# Editing a nanobody against an EthD domain-containing protein

The nanobody covers a patch where a helical face lies beside β-strands on its target, an EthD domain-containing protein from Alphaproteobacteria. The helical side mixes small residues with charged ones, while the strands offer hydrophobic side chains and backbone groups that can hydrogen-bond. All structures and binding outcomes here are computed, not measured.

Target: MYIVSVLYPKGNFDLDYYRQSHLPLVDRLLTPEGMSEMAYWQPTEDAPDAPFQLIAELRFADAETAGKALALHGKTTQDDIPNFTSVTPLILTGTLRAG

Starting nanobody: EVQLLESGGGLVQPGGSLRLSCAASGFTFEYFFMSWVRQAPGKGPEWVSGIQGYDGTTYYADSVQGRFTISRDNSKNTLYLQMNSLRAEDTAVYYCARSPFFFPGSPPRPLNYLSRGQGTLVTVSS

Here is the predicted structure of the unmutated complex.
């Protein structure tokens, strides 16, 4: 299982737009291309020193599936980011391994 | 198996030029953002330049802007770096790296790379 993590540093962030507009856009574009799961999480309110305010996790079967989906639709999802935040996210990718 | 094979490094005088190549195999080359990363002796990795697969948009570190040109040939699965006006501080092992970069902003950092090659040594010396 291949994971693409989108890590948003602290800054202005319109969570209502993110949940109501951005996530549905990402789902609409990437799920048909093989995204098997999309979730996000936020550090707990008692973590004021956390370097990130929101972390999205996009799951794909493998790197090729993710690469194709992002090649087709990455620019459209990327162009929507200024509508909810001024921060630049970081991308971290990895492989889910059974432990 | 993903493979990235860099070539074209060597010894060159300050002000000289070199062209690096990276032959890619084992993945669909045009899907991925490709980068050059360099590591000077005793230092950590430094991102140099990157290029998008889907539209060819290029990115450069400030230290190489105007001197280096990144390009790719998706039909040959090959990444290139044309390095002009070389300086002693450009001395490093240069690595080809793969990443699915698609967000606006700063160039990708080493932690965003899926894979990299073994590198090719560039030495700039009188």
């Amino acid at each position: 299982m291949y994971i693409v993590s989108v890590l948003y540093p602290k800054g202005n962030f319109d969570l209502d737009y993110y949940r109501q507009s951005h996530l549905p856009l990402v789902d609409r574009l990437l799920t048909p291309e093989g995204m098997s799961e999309m979730a996000y999480w936020q550090p707990t309110e008692d973590a004021p020193d956390a370097p990130f305010q929101l972390i999205a996790e996009l799951r794909f079967a493998d790197a090729e599936t993710a690469g194709k989906a992002l090649a087709l639709h990455g620019k459209t999802t990327q162009d929507d980011i200024p509508n909810f935040t001024s921060v630049t996210p970081l991308i971290l990718t990895g492989t889910l391994r059974a432990g | 198996e993903v493979q990235l094979l860099e070539s074209g490094g060597g010894l060159v005088q300050p002000g000289g030029s070199l062209r690096l190549s990276c032959a890619a195999s084992g993945f669909t080359f045009e899907y991925f953002f490709m980068s050059w990363v360099r590591q000077a002796p005793g230092k950590g990795p430094e991102w140099v330049s990157g290029i998008q697969g889907y539209d060819g948009t290029t990115y450069y570190a400030d230290s190489v802007q105007g001197r280096f040109t990144i390009s790719r040939d998706n039909s040959k699965n090959t990444l290139y770096l044309q390095m002009n006006s070389l300086r002693a501080e450009d001395t490093a092992v240069y690595y080809c790296a793969r990443s699915p970069f698609f967000f606006p902003g700063s160039p990708p950092r080493p932690l965003n790379y899926l894979s990299r090659g073994q590198g090719t040594l560039v030495t700039v010396s009188s």

Numbering runs sequentially along each chain, not by an antibody scheme. The nanobody's CDR1 and CDR2 loops meet the helical side, and CDR3 reaches across to the strands. Each mutant is compared with its parent, the best design so far, and all edits are in the nanobody.

## F to S at position 27, N to D at 112, L to F at 114

True or false: this mutant is predicted to bind less tightly than the parent.

True, far less tightly. In the parent, F27 grazes target E64, N112 hydrogen-bonds to the backbone of target I91, and L114 rests on target Y2. The mutant has no reliable pose. Aspartate cannot donate a hydrogen bond as asparagine can, but no single edit can be blamed.

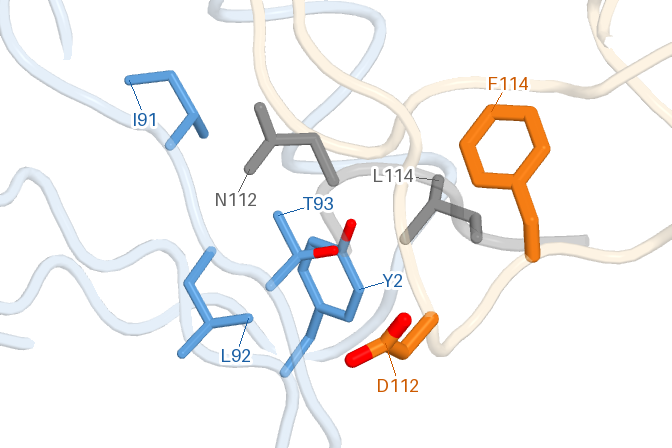
L to F at position 114 and N to D at 112 are overlaid on the parent's pose, with old side chains gray, new ones orange, and target Y2, I91, L92 and T93 blue. Only one of the repeated predictions is pictured each time, with dashes for its possible hydrogen bonds; some don't hold up in repeat predictions, and the text doesn't count them.

## Y to N at position 31, R to P at 109, N to R at 112

Do these edits bring a gain in affinity?

No, predicted affinity falls sharply. Y31 lies against target G67, K68 and A71, and N112 bonds to the target's backbone, while R109 has no lasting contact. Disturbing both sides of the interface may explain why the mutant finds no clear placement.

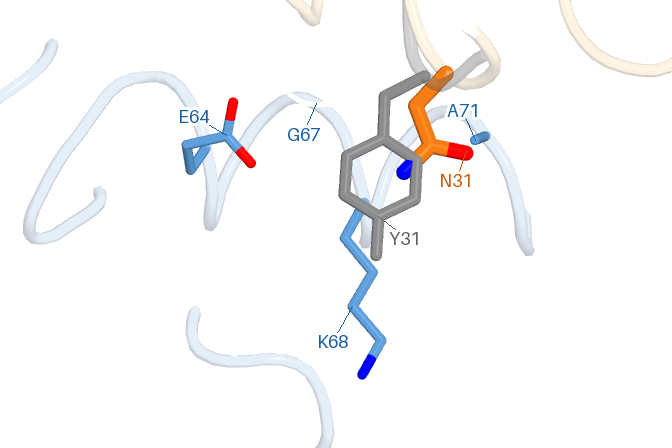
Y to N at position 31 is overlaid on the parent's pose beside target G67, K68 and A71.

## G to I at position 105

How does binding shift, if at all, with G to I at position 105?

Predicted binding shifts far downward. G105 has no steady target contact and the mutant's pose is uncertain, so contacts offer no explanation. CDR3 may need a bend that glycine allows and branched isoleucine resists.

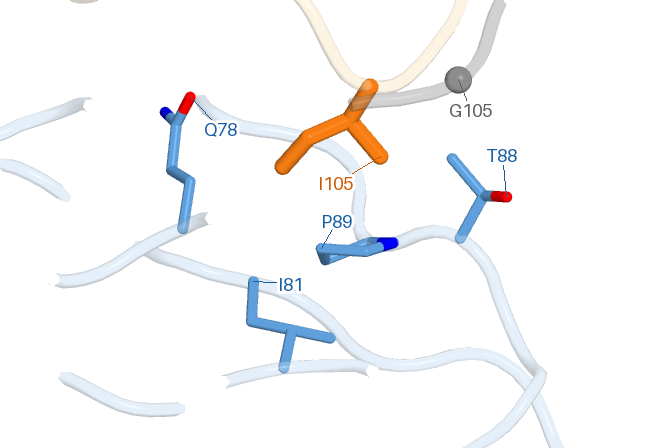
G to I at position 105 appears with target Q78, I81, T88 and P89.

## Y to N at position 31, L to F at 111, N to R at 112

Do these edits make the association less stable?

Yes, the modelled association is much less stable, with no dependable pose. The edits replace Y31 on the target helix, the hydrogen-bonding N112, and L111, which brushes target I91 and L92. Their effects cannot be separated here.

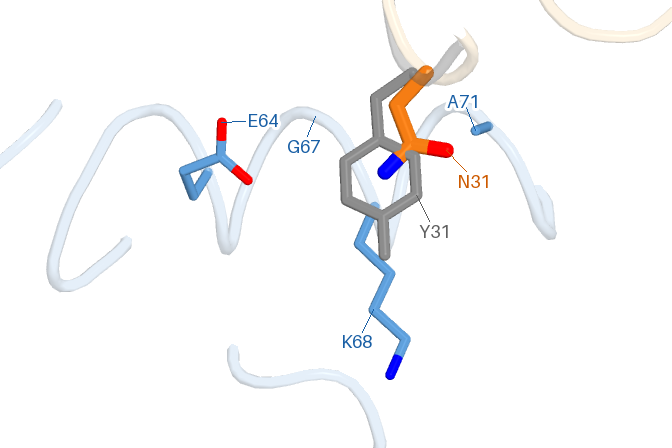
Y to N at position 31 is superimposed on the parent's pose near target E64, G67, K68 and A71.

## Y to H at position 31, P to L at 100, N to Q at 112

Would dropping this mutant mean missing a better binder?

No, predicted binding declines steeply. Histidine offers the target helix a smaller ring, leucine replaces a proline resting on target T93, and glutamine lengthens the side chain that bonds to target I91. Without a trustworthy pose, each edit's share is unknown.

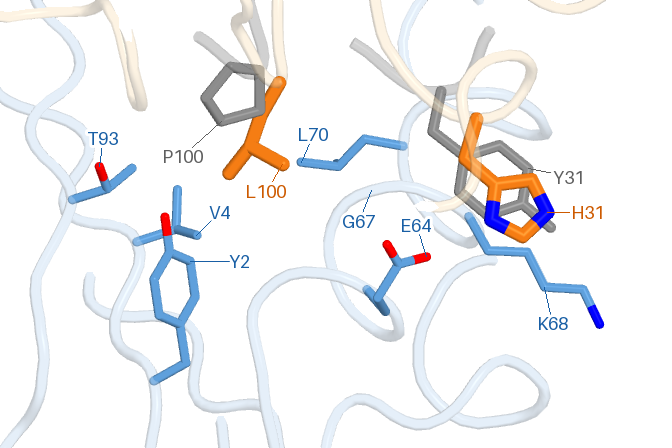
Y to H at position 31 and P to L at 100 appear with target Y2, G67, K68, L70 and T93.

## Y to L at position 31

Up, down or flat: how does Y to L at position 31 affect predicted binding?

Far down, and no clear pose emerges. Hydrophobicity alone seems insufficient here. Tyrosine's flat ring probably fits over the target's small G67 and A71 better than a branched side chain does.

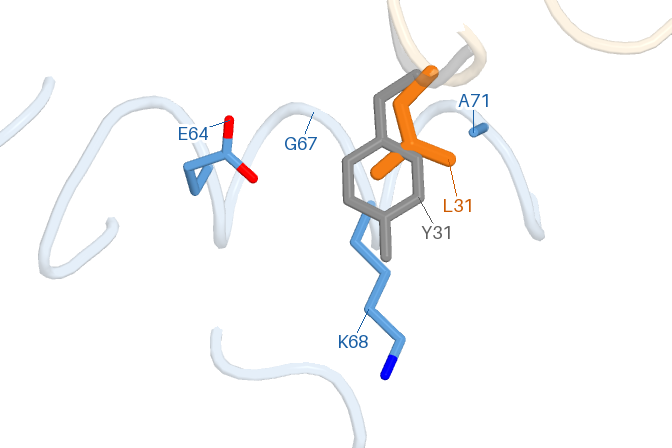
Y to L at position 31 is laid onto the parent's pose by target G67, K68 and A71.

## P to I at position 104

True or false: P to I at position 104 loosens binding.

False; predicted binding is roughly equal, so the parent stays. Either side chain rests against target Q78, suggesting some tolerance. Elsewhere, nanobody L111 gains packing with target L92, while nanobody F103 loses it with target I81.

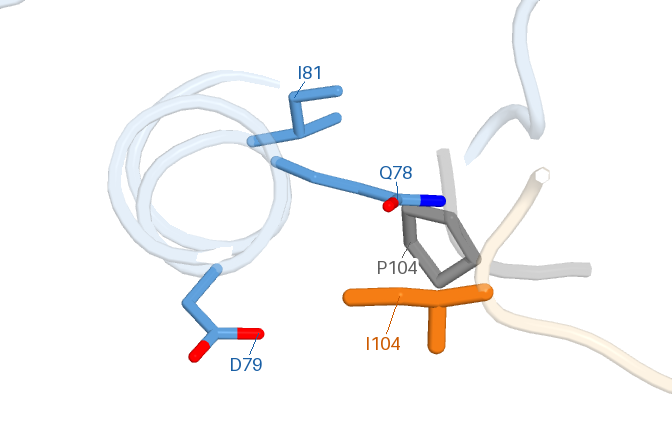
P to I at position 104 appears with target Q78, D79 and I81.

## L to D at position 111

Is L to D at position 111 a gain-of-affinity edit?

No, it greatly reduces computed affinity and leaves the pose unresolved. L111 only skims target I91 and L92, but a charge beside those hydrophobic residues may be costly. Leucine may also support its own loop.

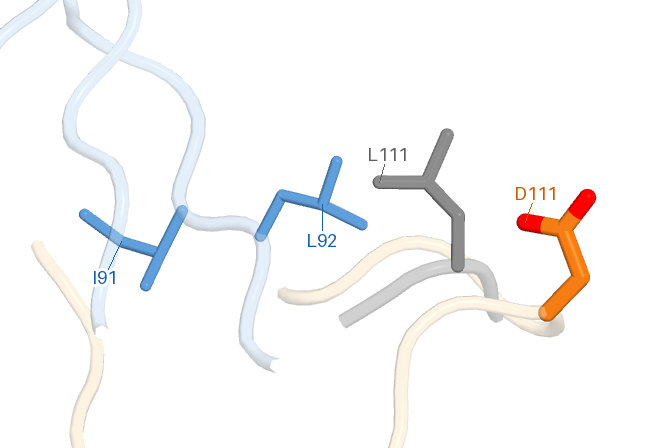
L to D at position 111 is overlaid on the parent's pose beside target I91 and L92.

## D to Y at position 55

Can you tell me how binding shifts with D to Y at position 55?

It shifts steeply downward in the prediction, with no settled pose. D55 touches target K75 only lightly, but opposite charges attract without close packing. Tyrosine may forfeit that attraction or add awkward bulk.

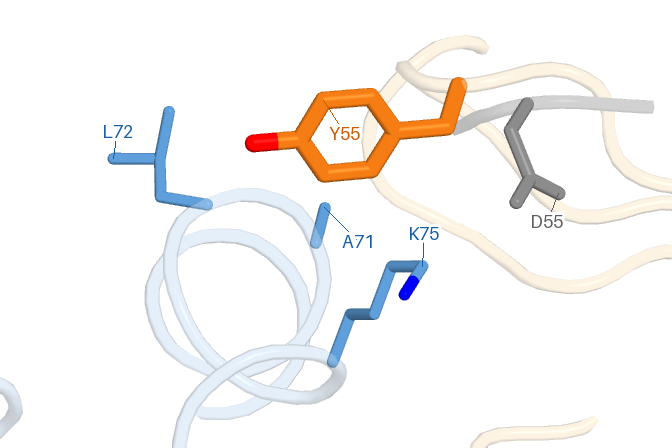
D to Y at position 55 appears with target A71, L72 and K75.

## F to Y at position 102

Does F to Y at position 102 destabilize the association?

No, predicted stability is about the same, and the edit is not kept. Both rings just graze target Q78, so the added hydroxyl apparently contributes little. Nanobody L111 gains packing against target L92, without evident benefit.

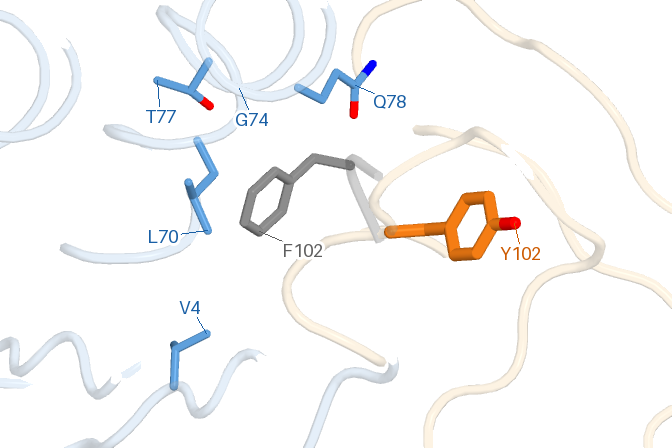
F to Y at position 102 appears with target L70, G74, T77 and Q78.

## T to R at position 28

I'm tempted to drop T to R at position 28. Would I miss a better binder?

No, predicted binding declines. T28 hydrogen-bonds to target E64 through both backbone and side chain, whereas the mutant cannot be placed reliably. Threonine's short reach seems to matter more than arginine's complementary charge.

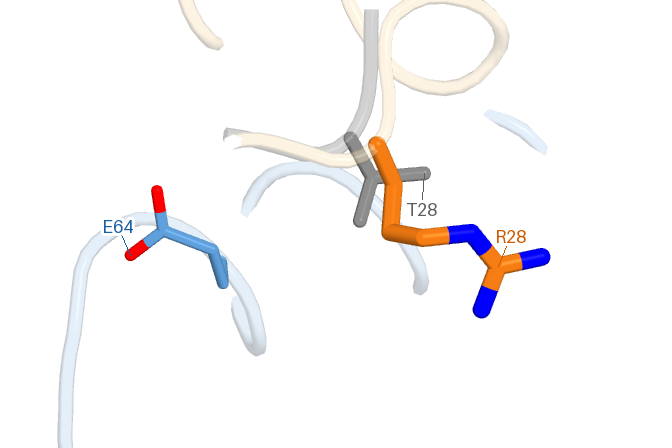
T to R at position 28 appears with target E64.

## Q to D at position 52

Up, down or flat: what does Q to D at position 52 do to predicted binding?

Down. Q52 has no consistent target contact and the mutant has no firm pose, so contacts do not explain the loss.

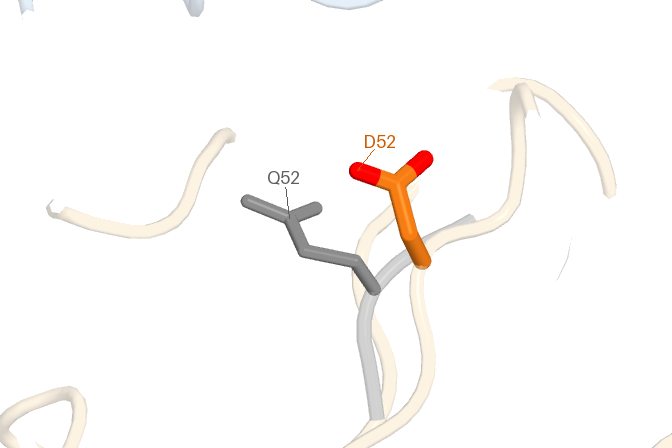
Q to D at position 52 is shown with no target residue near enough to draw.

## F to Y at position 32

True or false: F to Y at position 32 weakens predicted binding.

True, and by a wide margin. F32 sits against target G67, where the absence of a side chain lets a ring approach the helix closely. An added hydroxyl may lack room or a bonding partner, though the mutant's pose is too uncertain to tell.

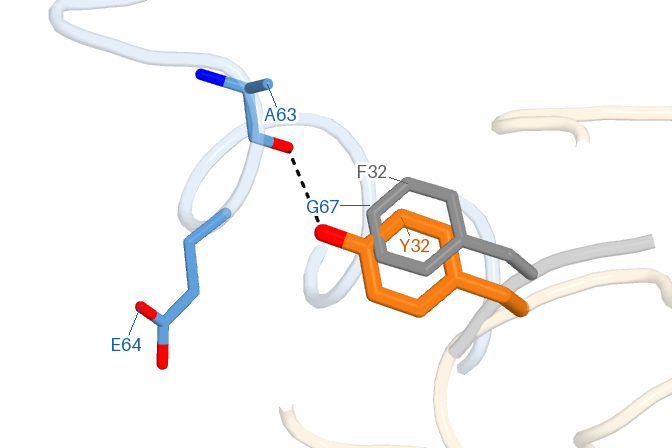
F to Y at position 32 appears with target A63, E64 and G67.

## Y to N at position 31

Does Y to N at position 31, on its own, raise affinity?

No, predicted affinity drops, and no convincing pose remains. Small, polar asparagine probably cannot cover target G67, K68 and A71 as tyrosine does. Both triple mutants containing this edit fare worse still, suggesting that their other edits add harm.

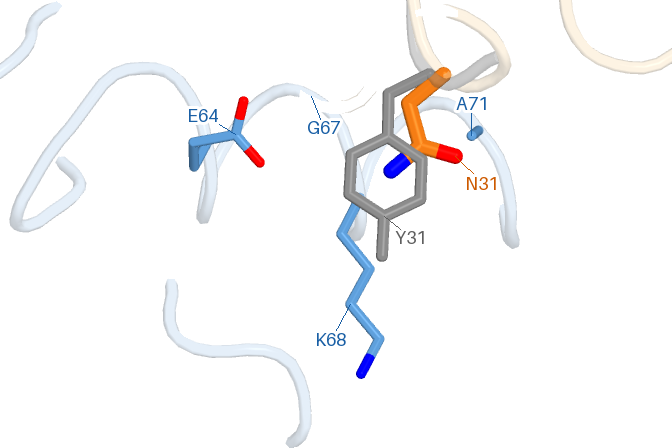
Y to N at position 31 is set onto the parent's pose with target G67, K68 and A71.

## Y to L at position 54, P to L at 100, S to Q at 106

How does binding shift, if at all, with these edits together?

Predicted binding shifts far upward, and this mutant becomes the parent. Where P100 meets only target T93, L100 also reaches target V4, A66 and L70, plausibly filling a hydrophobic space between helix and strands. Position 54 trades target K75 for A71, and position 106 loses its light touch on target T88 without finding a steady partner. Nanobody F32 and F101 gain packing against target A63 and K75, respectively.

L100 is an appealing explanation, but no mutant isolates it. It also occurs in the poorly faring mutant with edits at 31 and 112, so it is no guarantee of improvement.

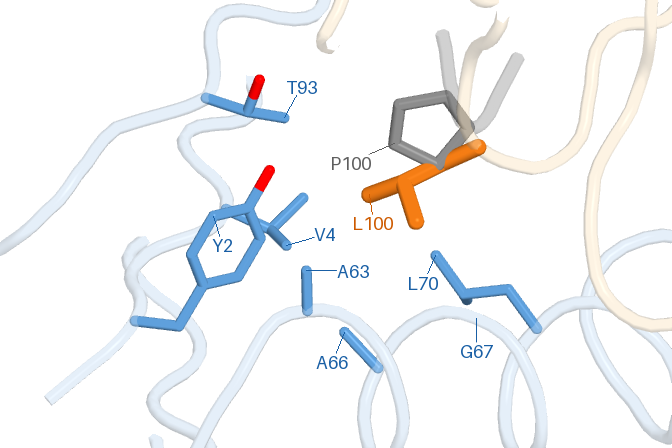
P to L at position 100 appears with target Y2, V4, A66, L70 and T93.

## P to Y at position 110

Does P to Y at position 110 make the association less stable?

No, the modelled association becomes more stable, and the edit is kept. P110 only brushes target I91, whereas Y110 lies against target L90, probably covering more hydrophobic surface with its ring. Elsewhere, nanobody L54 gains target L72, nanobody F103 gains target G74, and nanobody L100 exchanges target V4 for Y2.

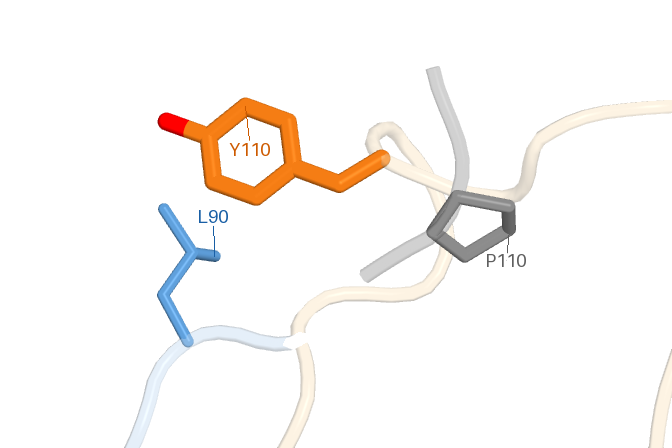
P to Y at position 110 appears beside target L90, with the parent laid onto the mutant's pose.

## What does this target want from a binder?

The best design, predicted to bind far better than the start, carries Y to L at position 54, P to L at 100, S to Q at 106 and P to Y at 110.

Final nanobody: EVQLLESGGGLVQPGGSLRLSCAASGFTFEYFFMSWVRQAPGKGPEWVSGIQGLDGTTYYADSVQGRFTISRDNSKNTLYLQMNSLRAEDTAVYYCARSLFFFPGQPPRYLNYLSRGQGTLVTVSS

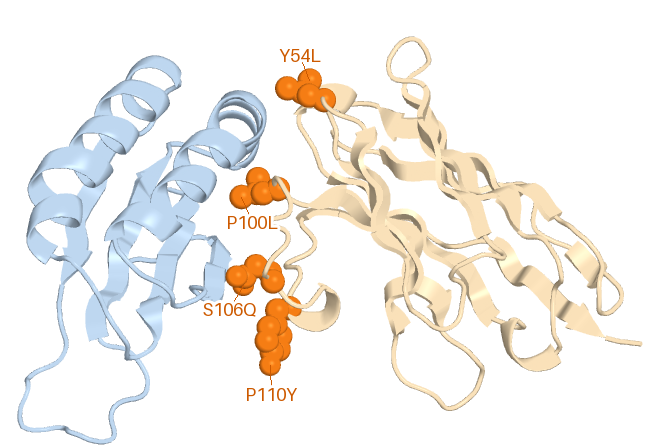
The final complex shows the target in pale blue, the nanobody in pale orange and the edited side chains as orange spheres.

On the helical side, the predictions favor a short hydrogen-bonding residue, T28, facing target E64, and the rings of Y31 and F32 over target A71 and G67. Hydrophobic L54 covers target A71 and L72. Aliphatic L100 and L114 and aromatic F103 bridge helix and strands, while F101 lies along target L70, G74 and K75.

Along the strands, they favor an aromatic Y110 against target L90 and amides that bond to the backbone. In the final model, Q106 now hydrogen-bonds to the backbone of target P89 and I91, and N112 to the backbone and side chain of target T93.

The predictions disfavor leucine or asparagine at nanobody position 31, arginine at 28, tyrosine at 32 or 55, aspartate at 52 or 111, and isoleucine at 105, even where the original residue has little target contact. Every mutant replacing N112 also fares badly, though always alongside other edits.